The surface covered in this example belongs to a recombinase from Rhodobacterales, whose sequence here may represent a single domain. It is formed mainly by helices, with neighbouring loops, and mixes charged side chains with aliphatic and aromatic ones.

The target sequence was: MTFLARLKGPMGQKVGNGKTRRDHKTADEKRHMQAVAHLPCLVCGCWPVEVHHEGKPRSNMRLLPLCPRHHRREFGPGAYHYSPRAFYAAHGSSEELLARVDRMIAQNDDQILGDWF

The starting design, a helical minibinder of 64 residues, was: QNMFQRLMRFINLLFRLFGLDDDDVMDEAVEIAERAAEEAGGDEEKLQKGREEILEFIIKKAQQ

The predicted pose of the binder on its target:
Amino acid sequence: MTFLARLKGPMGQKVGNGKTRRDHKTADEKRHMQAVAHLPCLVCGCWPVEVHHEGKPRSNMRLLPLCPRHHRREFGPGAYHYSPRAFYAAHGSSEELLARVDRMIAQNDDQILGDWF
Amino acid sequence: QNMFQRLMRFINLLFRLFGLDDDDVMDEAVEIAERAAEEAGGDEEKLQKGREEILEFIIKKAQQ
């Protein structure tokens, strides 16, 4: 039953978070992060994913959904944090990847609306 | 396809459509999705009932 507690950990568990926060997420940023958190991995289509903040300066609107294998350095080749250069060479530039995420969200929305009608 | 994932994408769309951003409302919607996916067990008609339950919940919260 608690499968979902794991899924919320990357984003919901501690976030609320830090000790002193000045920042906070606008309503749009919260909704975007939730939408990205429930997409499949950009690379392999697996679920669940972690939400990677892409680029500098850091922005809650610039997010990539990556499963742990394709996100965390400790999983080796193929992971973003193992070699960002290799990751971009294999899968596209920062801006191309961000555009793919926006298209994935739009496509999911269109499918849901189509199923409803 | 994973029925829970399908319900979560539905919830996320509804949050955007209704302008919701409350973490407690999201947590409760997630609990509904967990139960509904388990009860559906692959049955599309039961999954549709789960979607209806989620929609009713979200509409109620959006009116608060």
């Amino acid at each position: 039953m608690t499968f979902l507690a794991r899924l919320k950990g990357p984003m919901g568990q501690k976030v609320g978070n830090g000790k002193t926060r000045r920042d906070h997420k606008t309503a749009d940023e919260k909704r975007h992060m939730q939408a990205v958190a429930h997409l499949p991995c950009l690379v392999c289509g697996c679920w669940p994913v972690e939400v990677h903040h892409e680029g500098k300066p850091r922005s809650n609107m610039r997010l990539l959904p990556l499963c742990p294998r394709h996100h965390r350095r400790e999983f080796g080749p193929g992971a973003y944090h193992y070699s960002p250069r290799a990751f971009y060479a294999a899968h596209g530039s920062s801006e191309e990847l961000l555009a793919r995420v926006d298209r994935m969200i739009a496509q999911n929305d269109d499918q849901i609306l189509g199923d409803w009608f | 396809q994973n029925m829970f994932q399908r319900l979560m994408r539905f919830i996320n769309l509804l949050f955007r459509l209704f302008g919701l951003d409350d973490d407690d409302v999201m947590d409760e919607a997630v609990e509904i999705a967990e139960r509904a996916a388990e009860e559906a067990g692959g049955d599309e008609e039961k999954l549709q009932k789960g979607r209806e339950e989620i929609l009713e919940f979200i509409i109620k919260k959006a009116q608060q």

All structures and effects described here came from a structure prediction model, and real binding may differ. Each round mutated the parent sequence, meaning the best design up to that point. The first parent had no reliably predicted position on the target.

Round 1 introduced N12R+L13D into the binder's first helix, and the variant was expected to be a weaker binder. Both residues became charged, one at the cost of a hydrophobic leucine. Neither design docked convincingly, so no contact could account for the difference.

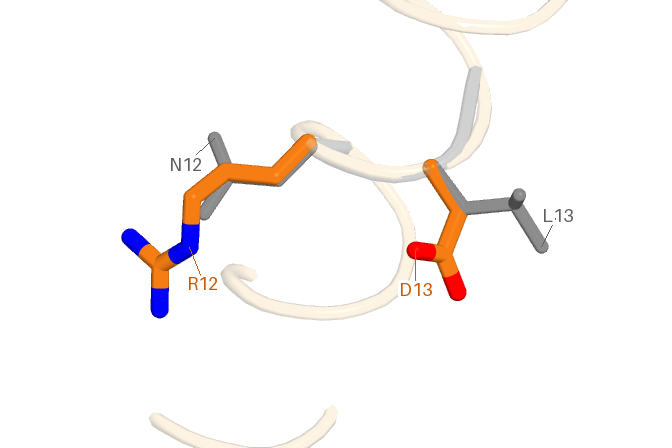
Binder mutations N12R+L13D, with the old binder laid onto the new pose and no target residue near enough to draw; close-ups show old side chains in gray, new ones in orange and target residues in blue. Each close-up shows one of several predicted models, with close polar atoms joined by dashes; some don't hold up in repeat predictions, and the text doesn't count them.

In round 2, F10K+N12L+E38R also gave a weaker predicted binder. The first helix traded an aromatic ring for a charge and an amide for a leucine, while a charge was reversed in the second helix. The binder's placement remained uncertain, and the original parent was retained.

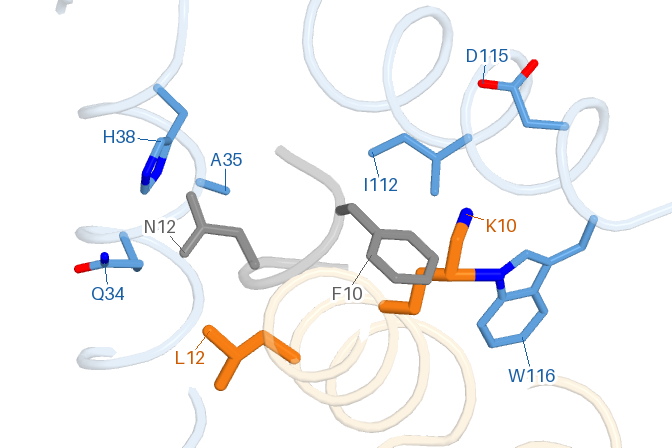
Binder mutations F10K+N12L, shown with target Q34, A35, H38, I112, D115 and W116.

Round 3 combined G19R+L55F, and the result was expected to be a much stronger binder. A defined pose now appeared. In the loop after the first helix, R19 hydrogen-bonded through its backbone to target R31, although this brought like charges close together. In the third helix, F55 packed against target W116. A phenylalanine offers a broad, flat partner for a tryptophan ring, which may have helped, but the two mutations were not tested separately. Both entered the parent sequence.

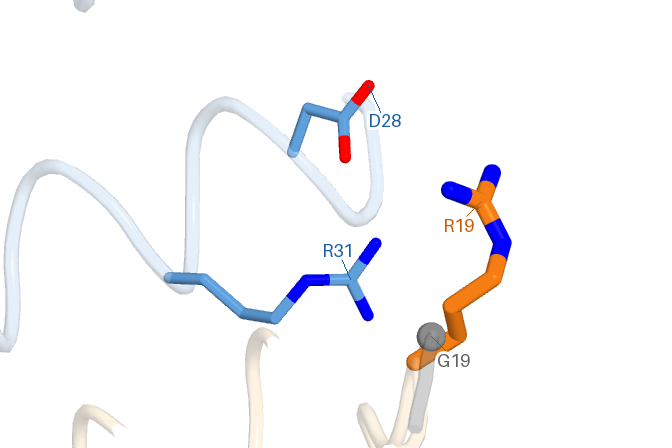
Binder mutation G19R beside target D28 and R31.

V30T, in round 4, was expected to make a stronger binder and was kept. It replaced a methyl group with a hydroxyl in the binder's second helix. The pose shifted, but neither side chain touched the target consistently, so direct contacts did not explain the gain.

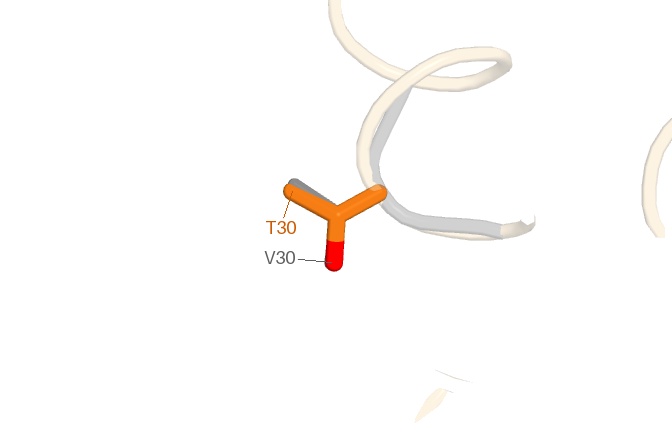
Binder mutation V30T, with the old binder laid onto the new pose and no target residue within drawing range.

Round 5 tested R19Y+E52S and produced a weaker predicted binder. Y19 preserved the backbone hydrogen bond to target R31. In the third helix, however, E52 had lain against target W116, which the shorter serine only grazed. The pose moved, and binder Q48 also lost its packing on W116. Poorer coverage of the tryptophan was a plausible cause, though the tyrosine may have contributed.

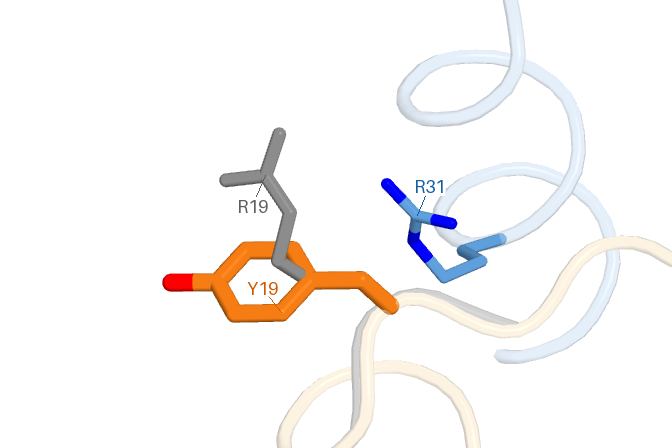
Binder mutation R19Y near target R31, with the old binder laid onto the new pose.

The loop mutations R19E+L20Y of round 6 were likewise expected to weaken binding. Both positions kept their backbone hydrogen bonds to target R31. As the pose shifted, binder D21 exchanged a backbone hydrogen bond to target K30 for a salt bridge with it. A glutamate might have seemed a better neighbour for R31 than an arginine, but charge alone did not foretell the result for this pair.

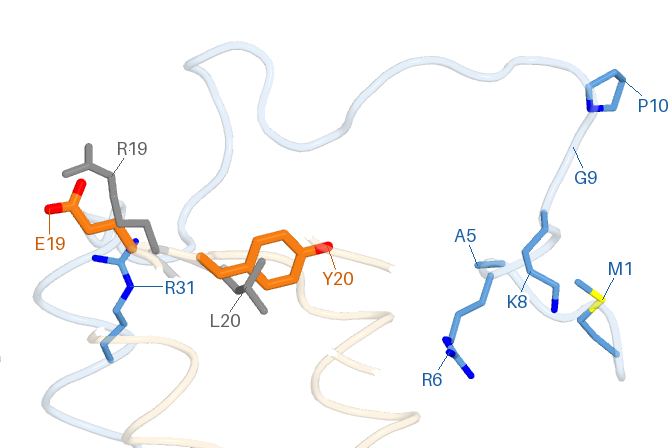
Binder mutations R19E+L20Y, with target R31 and residues near the target's N terminus, including M1, R6 and K8.

With Q48R alone, the round 7 variant was expected to be a weaker binder. The glutamine in the third helix had packed on target W116, whereas the arginine found no lasting contact and the pose changed. Arginine can stack on tryptophan, but it apparently failed to do so in this background.

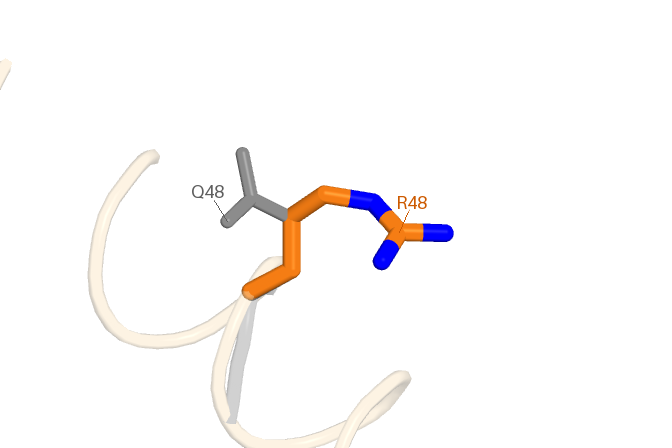
Binder mutation Q48R, with the old binder laid onto the new pose and no target residue close enough to appear.

Round 8 brought L13F+R51M and a design expected to be a stronger binder. In the first helix, F13 packed on target D109, I112 and L113, as the leucine had. In the third, M51 took over the arginine's contact with target W116. Since the partners were unchanged, the gain may have reflected a better fit, from a larger ring on a mostly hydrophobic patch, an uncharged chain on the tryptophan, or both. The pair was carried forward.

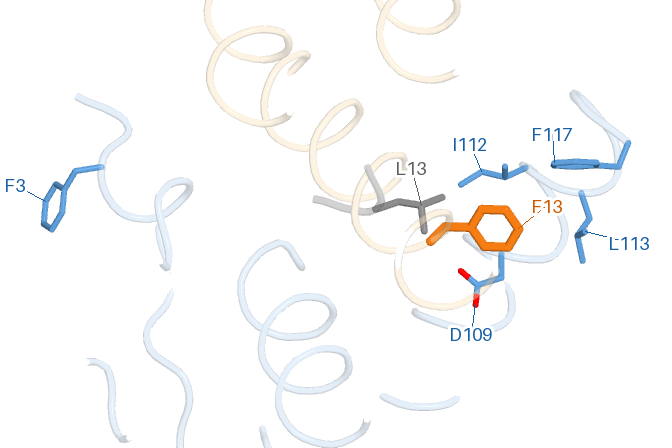
Binder mutation L13F among target F3, D109, I112, L113 and F117.

F4Y+N12R followed in round 9, giving a much weaker predicted binder. Of these first-helix residues, F4 had made no consistent contact, but N12 had packed on target Q34 and A35 and hydrogen-bonded to the Q34 backbone. The variant could no longer be placed reliably. Arginine may have been too long for so close an approach, although its effect was not separated from the tyrosine's.

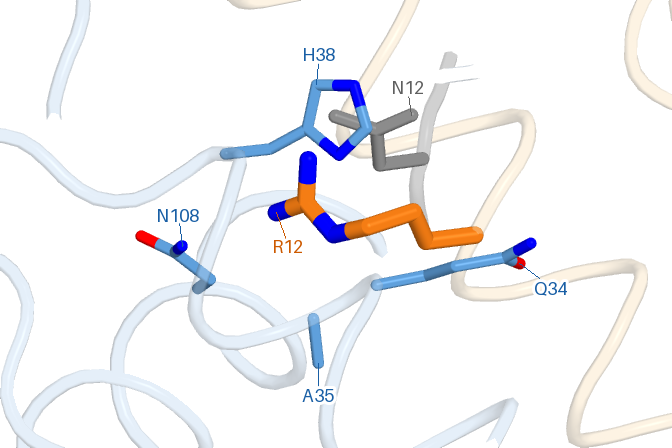
Binder mutation N12R with target Q34, A35, H38 and N108.

In round 10, N2W+R16Y+F55L was expected to be a far weaker binder. Near the binder's N terminus, N2 had only brushed target W47. R16, in the first helix, had packed on target R31 and formed a salt bridge with target D109, while F55 had rested on target W116 and F117. Tyrosine could not supply the charge, nor leucine the aromatic face, and either loss might explain why no clear pose remained.

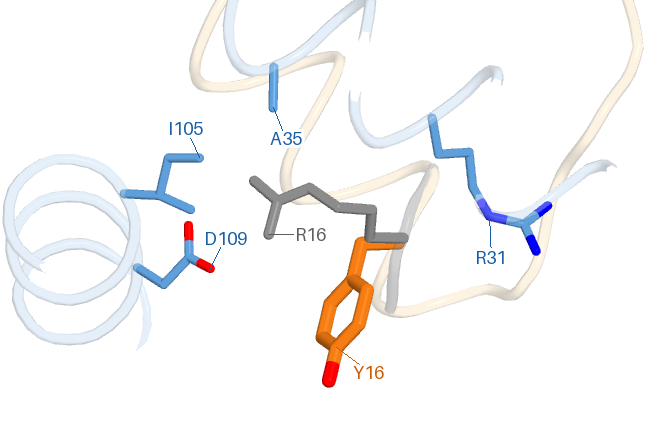
Binder mutation R16Y with target R31, A35, I105 and D109, the variant laid onto the earlier design's pose.

Round 11 changed the first helix with R9D+F10D+N12Q, and predicted binding was again much weaker. R9 had hydrogen-bonded to the backbone of target H38 and packed on H38 and N108. F10 had covered target I112 and W116, and N12 had fitted against target Q34 and A35. The variant lacked a dependable pose. Burying aspartate against hydrophobic residues is costly, which made F10D a likely, though unproven, contributor.

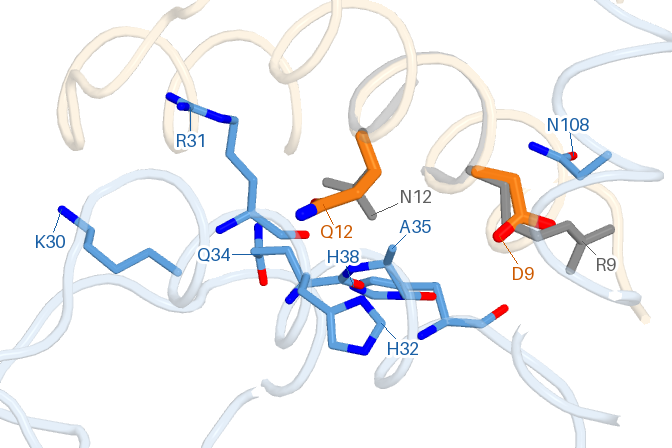
Binder mutations R9D+N12Q with target residues including Q34, A35, H38 and N108, the variant laid onto the earlier design's pose.

The single mutation L47F in round 12 was expected to yield a much weaker binder. This third-helix leucine had no regular contact with the target, and the phenylalanine made only glancing contact with target D115. That hardly explained so large a loss. The ring may instead have disturbed the binder's own packing.

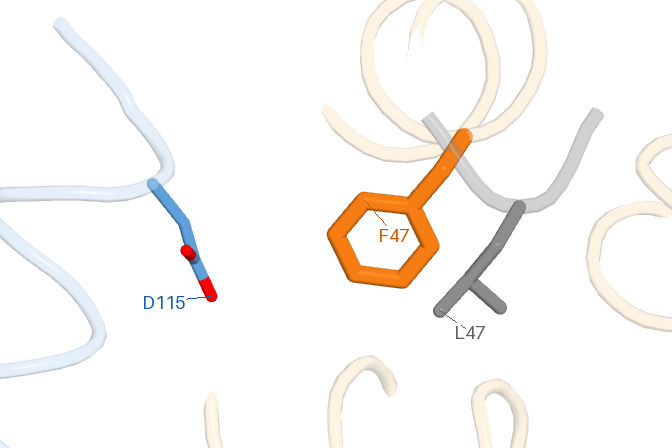
Binder mutation L47F next to target D115.

Round 13 paired R9G+N12F, for another design expected to be a far weaker binder. G9 lost the arginine's hydrogen bond and scarcely reached target H38 and I112. F12 packed on target Q34 and H38 but lacked the asparagine's hydrogen bond. Elsewhere, binder R6 gained a salt bridge with target D115, R16 reached target A35, and Q5 bonded to target H38 through its backbone instead of its side chain. Binder M8 lost contact with H38, and F55 with target F117. The new contacts apparently did not offset the losses, and glycine may also have destabilized the helix.

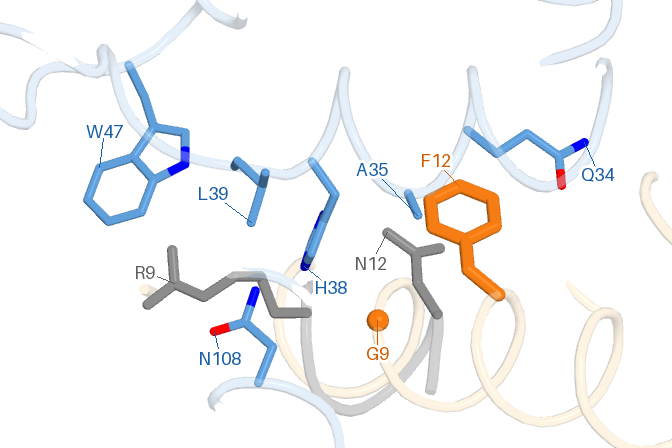
Binder mutations R9G+N12F with target Q34, A35, H38, L39, W47 and N108.

M8F+F13Y+R19E, tested in round 14, was expected to bind much more weakly. In the parent sequence, M8 packed on target H38, F13 on target D109, I112 and L113, and R19 bonded through its backbone to target R31. The variant had no well-defined placement. Extra bulk at position 8 or a buried hydroxyl at 13 could have been responsible, as could R19E, which had also featured in round 6.

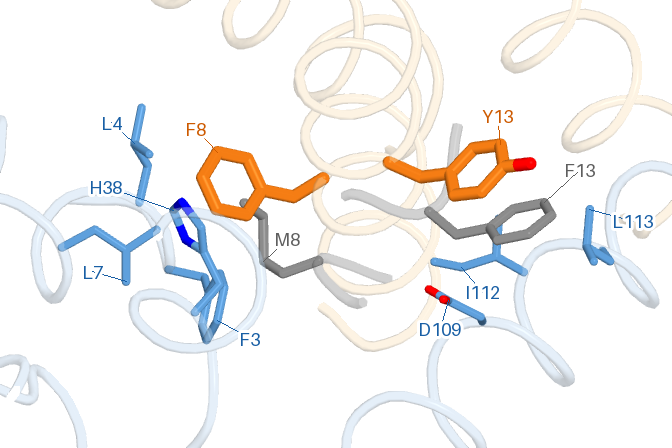
Binder mutations M8F+F13Y with target residues including H38, D109, I112 and L113.

Round 15 made N12D+L20M+Q48R, which was expected to be a stronger binder and became the parent. D12, similar in size to asparagine, kept the packing on target Q34 and A35 and gave up the bond to the Q34 backbone, but now packed on and hydrogen-bonded to target H38. M20 retained the backbone bond to target R31. R48 packed on target W116, which Q48 by then barely reached. Binder F4 also gained contact with target W47, and Q5 moved its hydrogen bond to the H38 backbone. The contrast with round 7 suggested that the effect of Q48R depended on its background, or that the accompanying mutations outweighed it.

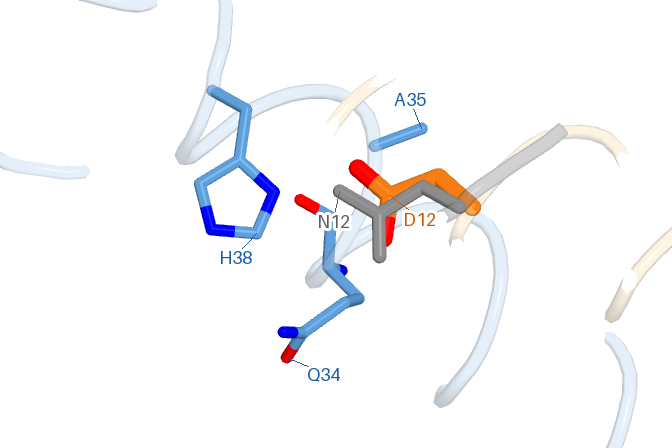
Binder mutation N12D with target Q34, A35 and H38.

In round 16, R9Q+D21S+I59V gave a stronger predicted binder, and all three mutations were kept. Q9 preserved the hydrogen bond to the backbone of target H38 without the arginine's packing on H38 and N108. In the loop, S21 packed on target A27 and bonded through its backbone to target K30, as the aspartate had. Position 59, in the third helix, stayed clear of the target. Binder R48 gained a hydrogen bond to the backbone of target D115, while F15 lost contact with target R31. No single mutation could be credited.

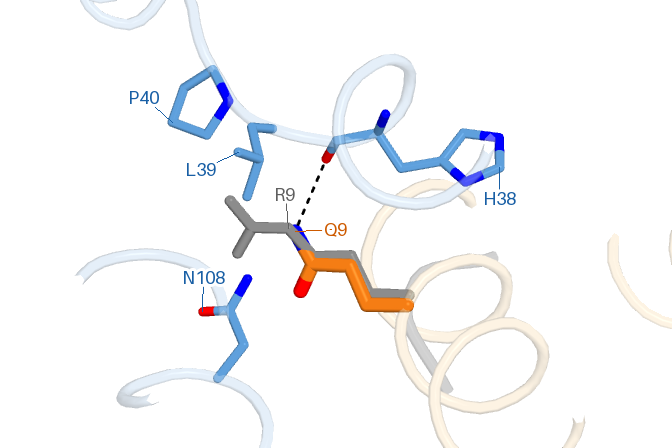
Binder mutation R9Q with target H38, L39, P40 and N108.

This design was the best overall. It had a confidently predicted interface and was expected to be a much stronger binder than the starting design.

Its sequence was: QNMFQRLMQFIDFLFRLFRMSDDDVMDEATEIAERAAEEAGGDEEKLRKGMEEIFEFIVKKAQQ

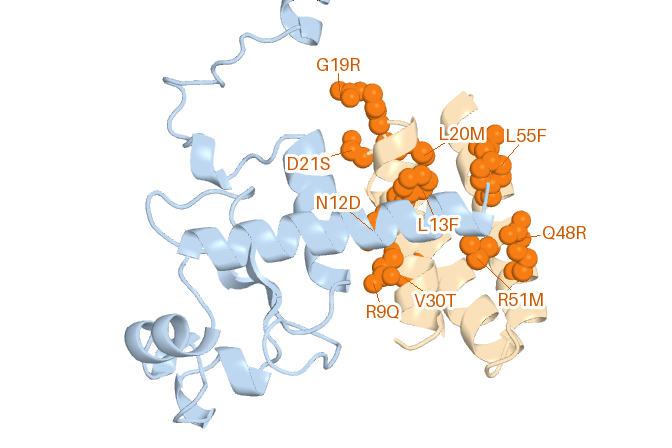
The final complex, with the target in pale blue, the binder in pale orange and side chains that differ from the start as orange spheres.

Taken together, the predictions favored a binder that covered the target's hydrophobic patch at I112, L113, W116 and F117. Phenylalanines at binder positions 10, 13 and 55 served this patch, and the long side chains of R48, M51 and E52 surrounded W116. Along the first helix, the favored design had a compact hydrogen-bonding residue at 12 against target Q34, A35 and H38, donors at 5 and 9 for the H38 backbone, methionine at 8 on H38, and arginine at 16 to pair with target D109. Binder residues 2, 4 and 5 lay on target W47. The loop at 19 to 21 held target K30 and R31 through its backbone, although its side chains could not be assumed interchangeable, and binder D23 and M26 added contacts with target K30 and Q34.

The predictions disfavored variants with a charge at binder position 10, a charged or hydroxyl-bearing residue at 13, a larger residue at 12, glycine or aspartate at 9, tyrosine at 16, or smaller side chains at 52 and 55. These changes all came in combination, so each remained a caution rather than a rule. Phenylalanine at 47 was disfavored on its own, showing that positions with little target contact could still matter to predicted binding.